Fitting a nanobody to a tail assembly chaperone

The binder covers a mostly helical surface of a tail assembly chaperone from Lactobacillaceae, where leucine, valine and methionine side chains lie among polar and acidic ones. Every structure and outcome here comes from computation, and none is measured in an assay.

The target sequence is: MTVKINAKKLGIKAPVEVKESNRNFLKILKIQKQMLKVQTLSEDASDEDLLTTTIESNEAVIDFITDILRLDSKHADKLMDLSTEETGELMQQIILKLQHQDPEELNEAQADEAEEQLTETEKK

The starting nanobody is: QLQLVESGGGLVQAGGSMRLSCAASGTIIGYEVGWHRQAPGKQRELVAKIGSGGTYYDDSVKGRFTISRDNTKNTVYLQMNSLKVEDTAVYYCAARNTLNAFLKYWGQGTQVTVSS

Co-folded model of the target and the binder:
């Protein structure tokens, strides 16, 4: 089973298909563990803690997106040119879709299944 | 700048239910969004958060409160069931950017009062 990722901001026109595999599940867990550090930052965290967390999160997210989308060097370079907001949106799309928590993914999958069923009927 | 506006607070009897809403002025994708509360004379405490790392609940509300989000409406919800007098507080929505921990935004708060 795969999910479709919109990576047009990276210059990739067609949706990128990502398998729901053990390999990709572990990548999700690893990025979620890093994001847990952001969720648990105390209100009185030092500037050093905020900076360390920010650096680690950005490095982890860039690695996660590059790896899970199997980006070549050209598209990995485009990722480095994105804003932090754009980068975060792409990460969240991937996580939400692979966890089946994105309403847009669910609607797209349901539409694809309906279209596929109609196509099979027409063949007969 | 992300702006957050809470709504849905008010007076409710113990045992009752209430849903809080936190409407954001822009996308909440890319933020860890949560609810905090502050009772009079007490320190503000984290109640629940939702984001890339999943959901988090304080032990005092587990099983009674549910946090959820609607990315198309840029809104985070806190469903509060089995309310207790001890849940009385001003509830604040907060959002922290997942890729820049220095970016944190707070709402103005909404009062929740649980009467016996």
């Amino acid at each position: 089973m795969t999910v479709k990722i919109n990576a047009k901001k990276l210059g990739i026109k067609a949706p990128v298909e990502v398998k729901e595999s053990n390999r990709n599940f572990l990548k999700i867990l690893k990025i979620q563990k890093q994001m847990l550090k952001v969720q648990t930052l105390s209100e009185d965290a030092s500037d050093e803690d905020l900076l360390t967390t920010t650096i680690e999160s950005n490095e982890a997210v860039i690695d996660f997106i590059t790896d899970i989308l199997r980006l070549d060097s050209k598209h990995a370079d485009k990722l480095m040119d994105l804003s932090t907001e754009e980068t975060g949106e792409l990460m969240q799309q991937i996580i939400l879709k692979l966890q089946h928590q994105d309403p847009e993914e669910l609607n797209e999958a349901q539409a694809d299944e309906a279209e596929e069923q109609l196509t099979e009927t027409e063949k007969k | 700048q992300l702006q957050l506006v809470e709504s849905g607070g008010g007076l409710v009897q113990a045992g009752g239910s209430m849903r809080l809403s936190c409407a954001a002025s822009g996308t909440i994708i890319g933020y860890e969004v949560g609810w905090h509360r502050q009772a009079p004379g007490k320190q503000r405490e984290l109640v629940a958060k939702i984001g890339s790392g999943g959901t988090y609940y304080d032990d005092s509300v587990k099983g009674r409160f549910t946090i959820s989000r609607d990315n198309t409406k840029n809104t985070v919800y806190l469903q509060m069931n089995s309310l207790k007098v001890e849940d009385t507080a001003v509830y604040y929505c907060a959002a922290r950017n997942t890729l820049n921990a220095f970016l944190k935004y707070w709402g103005q708060g909404t009062q929740v009062t649980v009467s016996s």

Numbering runs sequentially along each chain rather than by an antibody scheme. At the start, the binder's CDR1 and CDR2 loops meet target Gln39 and Gln92, while CDR3 lies along the helix bearing target Leu50, Thr54 and Asn58. Each trial mutates the working design, the best binder so far.

What happens with Y31K/L99S, in CDR1 and CDR3? Computed binding goes down sharply, and no reliable complex is predicted. Binder Tyr31 has no stable contact to lose, but Leu99 rests against target Ser57, Asn58, Val61, Thr84 and Thr87. A small, polar serine probably fills that space poorly, although the lysine may share the blame.

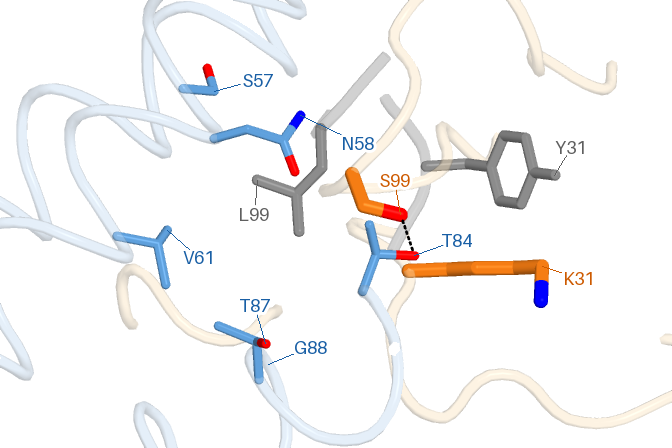
Y31K/L99S is shown near target Ser57, Asn58 and Val61, with old side chains gray, new ones orange and target residues blue. Dashes in these pictures mark polar contacts in a single prediction; the description keeps to bonds found in a majority of the models.

How does N100L/A101P fare in CDR3? Computed binding drops steeply, leaving the binder's placement uncertain. Binder Asn100 only grazes target Thr54, whereas Ala101 hydrogen-bonds to it through the backbone and touches target Leu50. Proline restricts the backbone and lacks an amide hydrogen, so it may disrupt this arrangement.

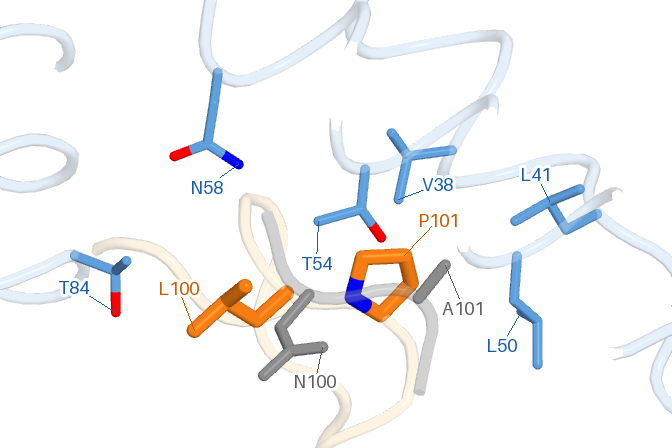
N100L/A101P is shown with target Leu50, Thr54 and Asn58.

What about G30N/E32D/F102L, across CDR1 and CDR3? Computed binding goes up, and all three mutations enter the working design. Where glycine offered little, Asn30 hydrogen-bonds to the backbone of target Glu85 and lies against Gly88. The shorter Asp32 still reaches target Gln39, and Leu102 keeps phenylalanine's hydrophobic contacts with target Leu50 and Leu51. The new CDR1 bond is a plausible cause, but no mutation is tested alone.

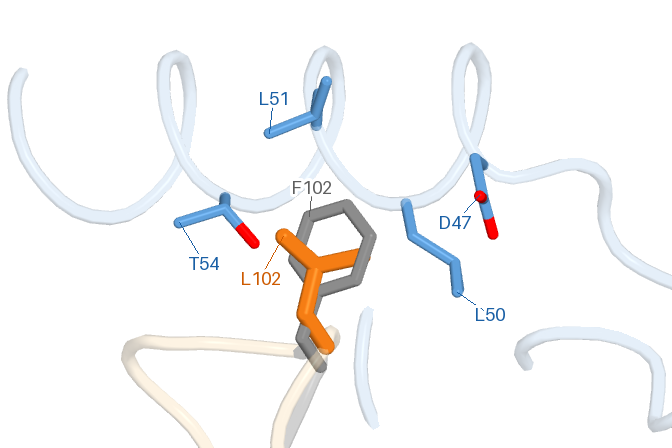
F102L is shown with target Asp47, Leu50 and Leu51.

Where does N30R/L102D take this design? Computed binding falls a long way, with no dependable placement on the target. Arginine replaces the asparagine bonded to target Glu85, and aspartate puts a charge where leucine met target Leu50 and Leu51. Burying charge against hydrocarbon is costly, which could explain the fall.

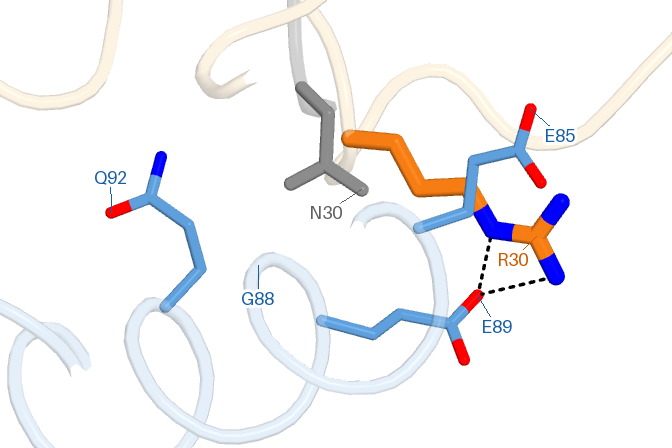
N30R is shown with target Glu85, Gly88 and Glu89.

What follows from N97H/A101L in CDR3? Computed binding rises, and both mutations are carried forward. Binder Asn97 hardly reached target Val38, while His97 hydrogen-bonds to target Glu85. Leu101 retains alanine's contacts and extends to target Thr53. Elsewhere, binder Asn30 gains a further bond to Glu85, and Lys49 forms a salt bridge with target Glu43. Polar pairing and fuller packing may both contribute.

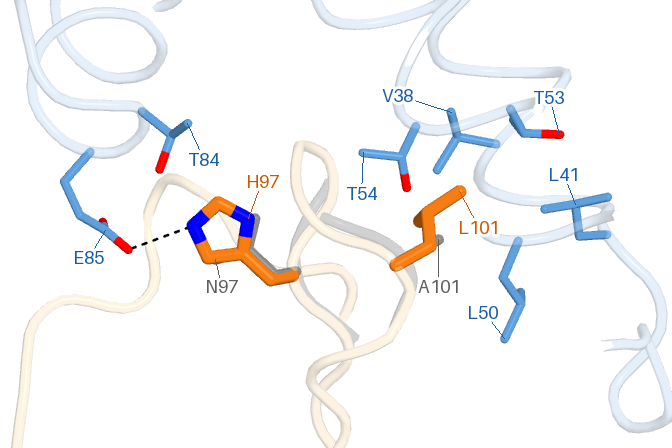
N97H/A101L is shown with target Leu50, Thr53, Thr54 and Glu85.

How does the interface respond to N30Q/T98L? Computed binding goes far down. The longer Gln30 still bonds to target Glu85 but loses asparagine's bond to its backbone, and binder position 98 trades target Val38 for Met35. Asparagine's exact reach may matter, though the two effects cannot be separated.

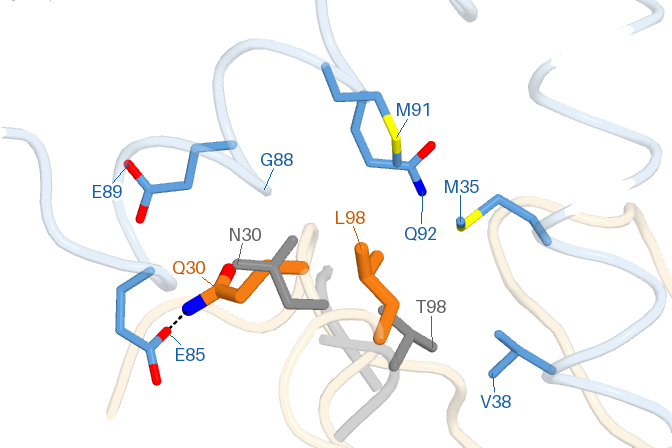
N30Q/T98L is shown with target Met35, Val38, Glu85 and Gly88.

What does L99I/L102Q do? It brings a large fall in computed binding. The binder shifts, with Ile99 keeping the backbone bond to target Asn58 but leaving Ser57 for Val61, Thr84 and Gly88. Polar Gln102 scarcely meets target Leu50 and Leu51, suggesting the loss of a hydrophobic anchor.

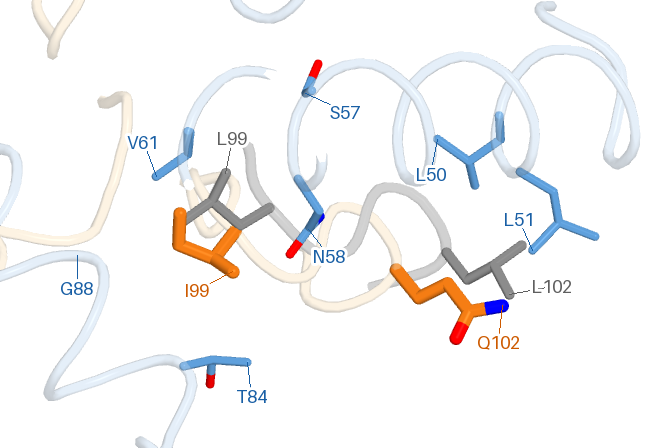
L99I/L102Q is shown with target Leu50, Leu51, Asn58 and Val61.

And D32G/L101Y? Computed binding goes down. Tyr101 adds contact with target Val38 and a hydrogen bond to Ser57, but Gly32 gives up aspartate's contact with target Gln39. The binder also moves and loses its salt bridge to target Glu43, so local gains seem to be outweighed elsewhere.

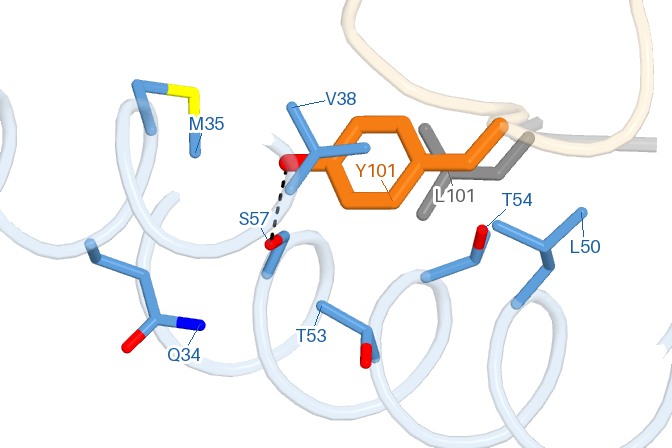
L101Y is shown with target Val38, Leu50, Thr54 and Ser57.

What comes of Y31H/G51L, in CDR1 and CDR2? Computed binding declines steeply. His31 loses tyrosine's faint contact with target Glu85. Binder Leu51 presses on target Gln39, which glycine only brushed, while binder Gly54 loses its backbone bond to that glutamine and the Lys49 salt bridge disappears. The added bulk may crowd these polar contacts.

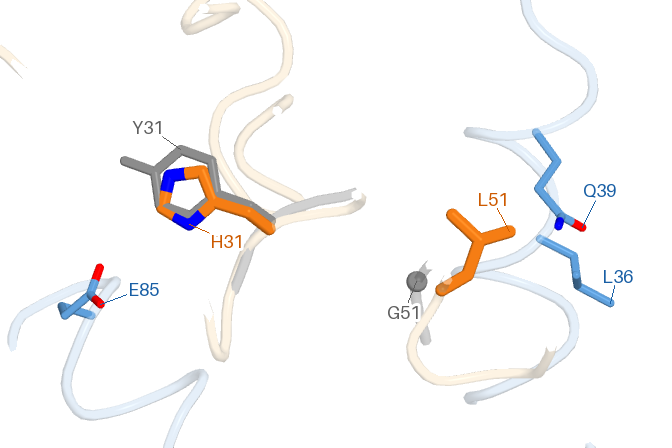
Y31H/G51L is shown with target Leu36, Gln39 and Glu85.

How does H97T/L99Q compare? Computed binding is far lower, and the complex cannot be modelled with confidence. Threonine may be too short to replace histidine's bond to target Glu85, and glutamine may be too polar for leucine's place beside target Ser57.

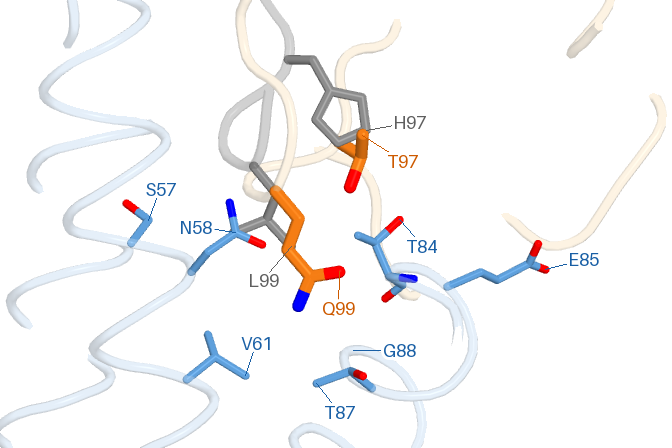
H97T/L99Q is shown with target Ser57, Asn58 and Glu85.

What is the effect of N30Y/L101P? Down goes computed binding, by a wide margin. In a shifted complex, Tyr30 lies against target Glu89 and Gln92, and binder positions 30 and 97 both lose their bonds to target Glu85. Pro101 touches target Leu50 and Thr54 but lacks leucine's backbone bond. Packing apparently fails to replace these hydrogen bonds.

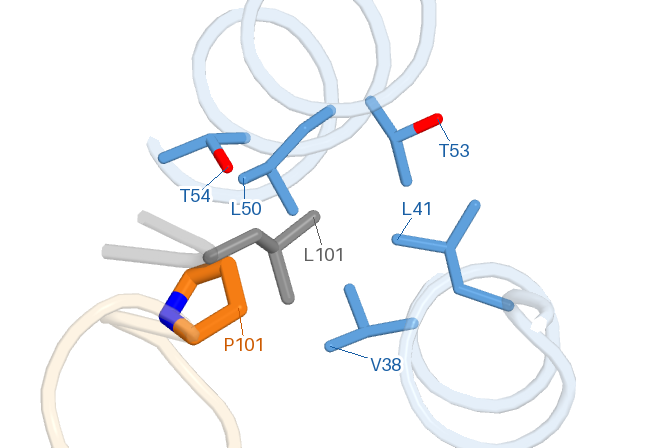
L101P is shown with target Leu50, Thr53 and Thr54.

What if the mutations are L99F/L102Q? Computed binding drops heavily. Phe99 keeps the backbone bond to target Asn58 and reaches Met35, Val61, Gly88 and Met91, while Gln102 again lets go of most contact with target Leu50 and Leu51. Either change could be responsible.

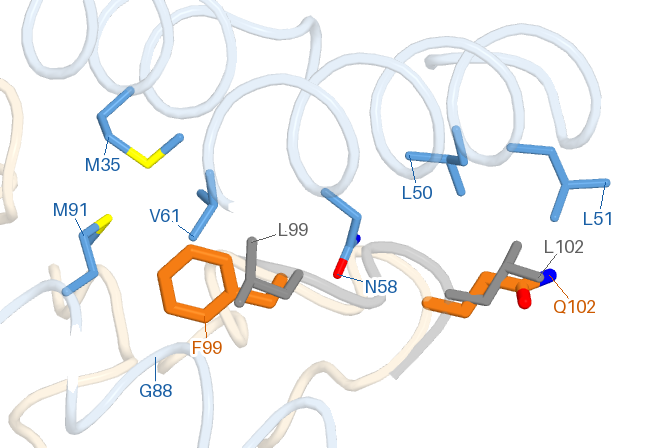
L99F/L102Q is shown with target Met35, Leu50, Leu51 and Met91.

How does T55E/L99F turn out? Computed binding again falls sharply. In CDR2, Glu55 skims target Gln39 much as threonine did, while Phe99 spreads across target Asn58, Val61, Gly88 and Met91. Binder Thr98 loses target Val38, but the contacts do not readily explain so large a fall.

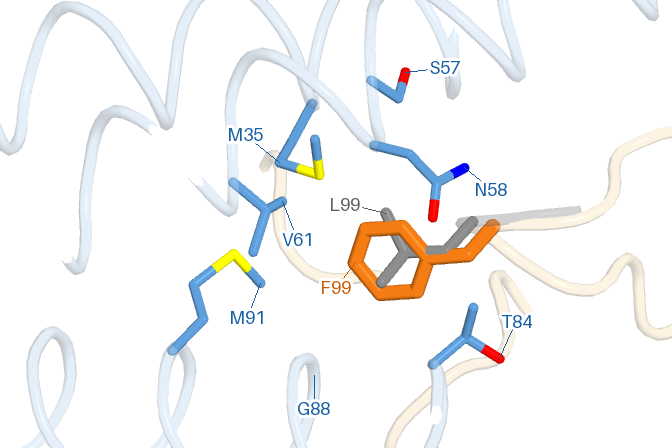
L99F is shown with target Asn58, Val61, Gly88 and Met91.

What happens when CDR2 takes G53V/G54S? Computed binding goes up, and the pair joins the working design. Binder Val53 settles against target Gln32, Met35 and Leu36, a largely hydrophobic patch that glycine hardly used. Binder Ser54 keeps the backbone bond to target Gln39 and adds another hydrogen bond to it. Both side chains appear to suit their neighbours, so neither earns sole credit.

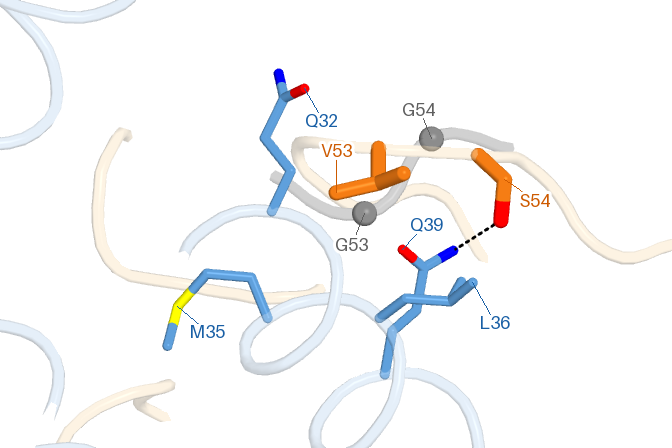
G53V/G54S is shown with target Gln32, Met35, Leu36 and Gln39.

Where does G51S/L99F/L101G lead? Computed binding goes down markedly. Binder Ser51 remains on the fringe of target Gln39, and Ser54 loses its backbone bond there. Gly101 keeps the backbone bond to target Thr54 but forfeits leucine's packing against Val38, Leu50, Thr53 and Thr54. Phe99 touches more of the target than leucine did, evidently without making up the difference.

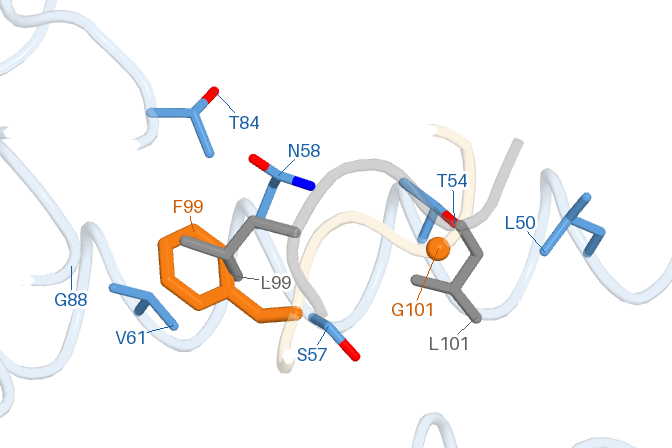
L99F/L101G is shown with target Leu50, Thr54, Asn58 and Val61.

What of G51D/R96Y, in CDR2 and CDR3? The loss in computed binding is large. Neither position touches the target much before or after, yet binder Lys49 and Ser54 each lose a hydrogen bond to target Gln39, and the salt bridge to target Glu43 breaks. The damage looks indirect, perhaps because CDR2 needs glycine's small size or flexibility at position 51.

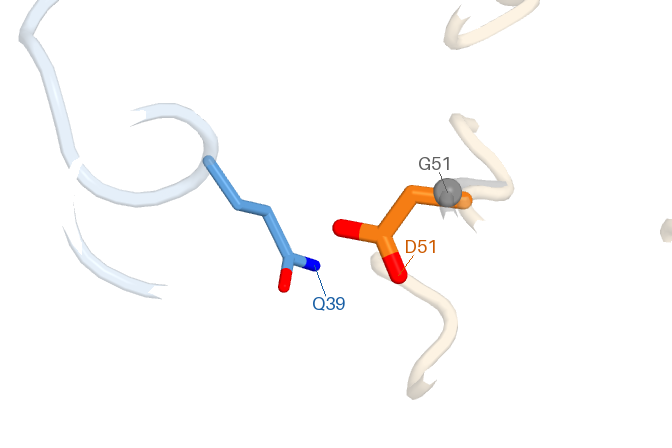
G51D is shown with target Gln39.

How does the design take L101P/L102F? Computed binding decreases greatly. Pro101 contacts target Leu41, Leu50 and Thr54 but again lacks leucine's backbone bond to Thr54, and the Lys49 salt bridge is lost. Phe102 keeps target Leu50 and Leu51 and adds Asp47, as in the starting design, which makes proline the likelier cause.

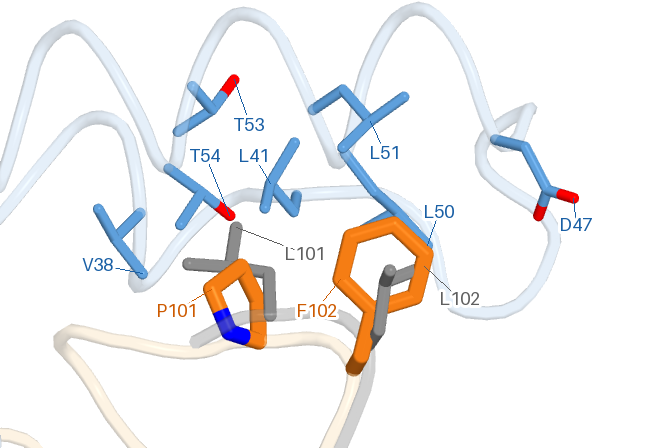
L101P/L102F is shown with target Leu41, Asp47, Leu50, Leu51 and Thr54.

The best design overall carries G30N/E32D/G53V/G54S/N97H/A101L/F102L. Its computed binding is far above that of the start, and its interface is predicted with confidence.

Its sequence is: QLQLVESGGGLVQAGGSMRLSCAASGTIINYDVGWHRQAPGKQRELVAKIGSVSTYYDDSVKGRFTISRDNTKNTVYLQMNSLKVEDTAVYYCAARHTLNLLLKYWGQGTQVTVSS

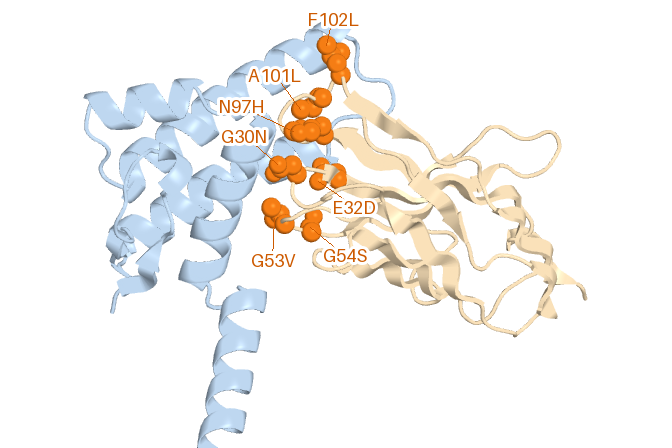
The whole final complex shows the target in pale blue, the binder in pale orange and the side chains that differ from the start as orange spheres.

What, then, does this target want? The predictions favor moderately sized hydrophobic side chains along its helices. Binder Leu101 covers target Val38, Leu50, Thr53 and Thr54, Leu102 meets target Leu50 and Leu51, and Val53 sits on target Met35 and Leu36. Binder Leu99 rests by target Ser57, and backbone bonds from positions 99 and 101 tie CDR3 to target Asn58 and Thr54.

Around these, the predictions favor polar partners of suitable reach: binder Asn30 and His97 for target Glu85, binder Asp32, Lys49 and Ser54 for target Gln39, and the positive charges of binder Lys49 and Lys104 for target Glu43.

Because the mutations come in groups, the cautions are inferences. The predictions disfavor polar or charged residues at binder position 102, proline at 101, longer side chains at 30, and replacing binder Gly51 or Leu99, even with a residue that touches more of the target.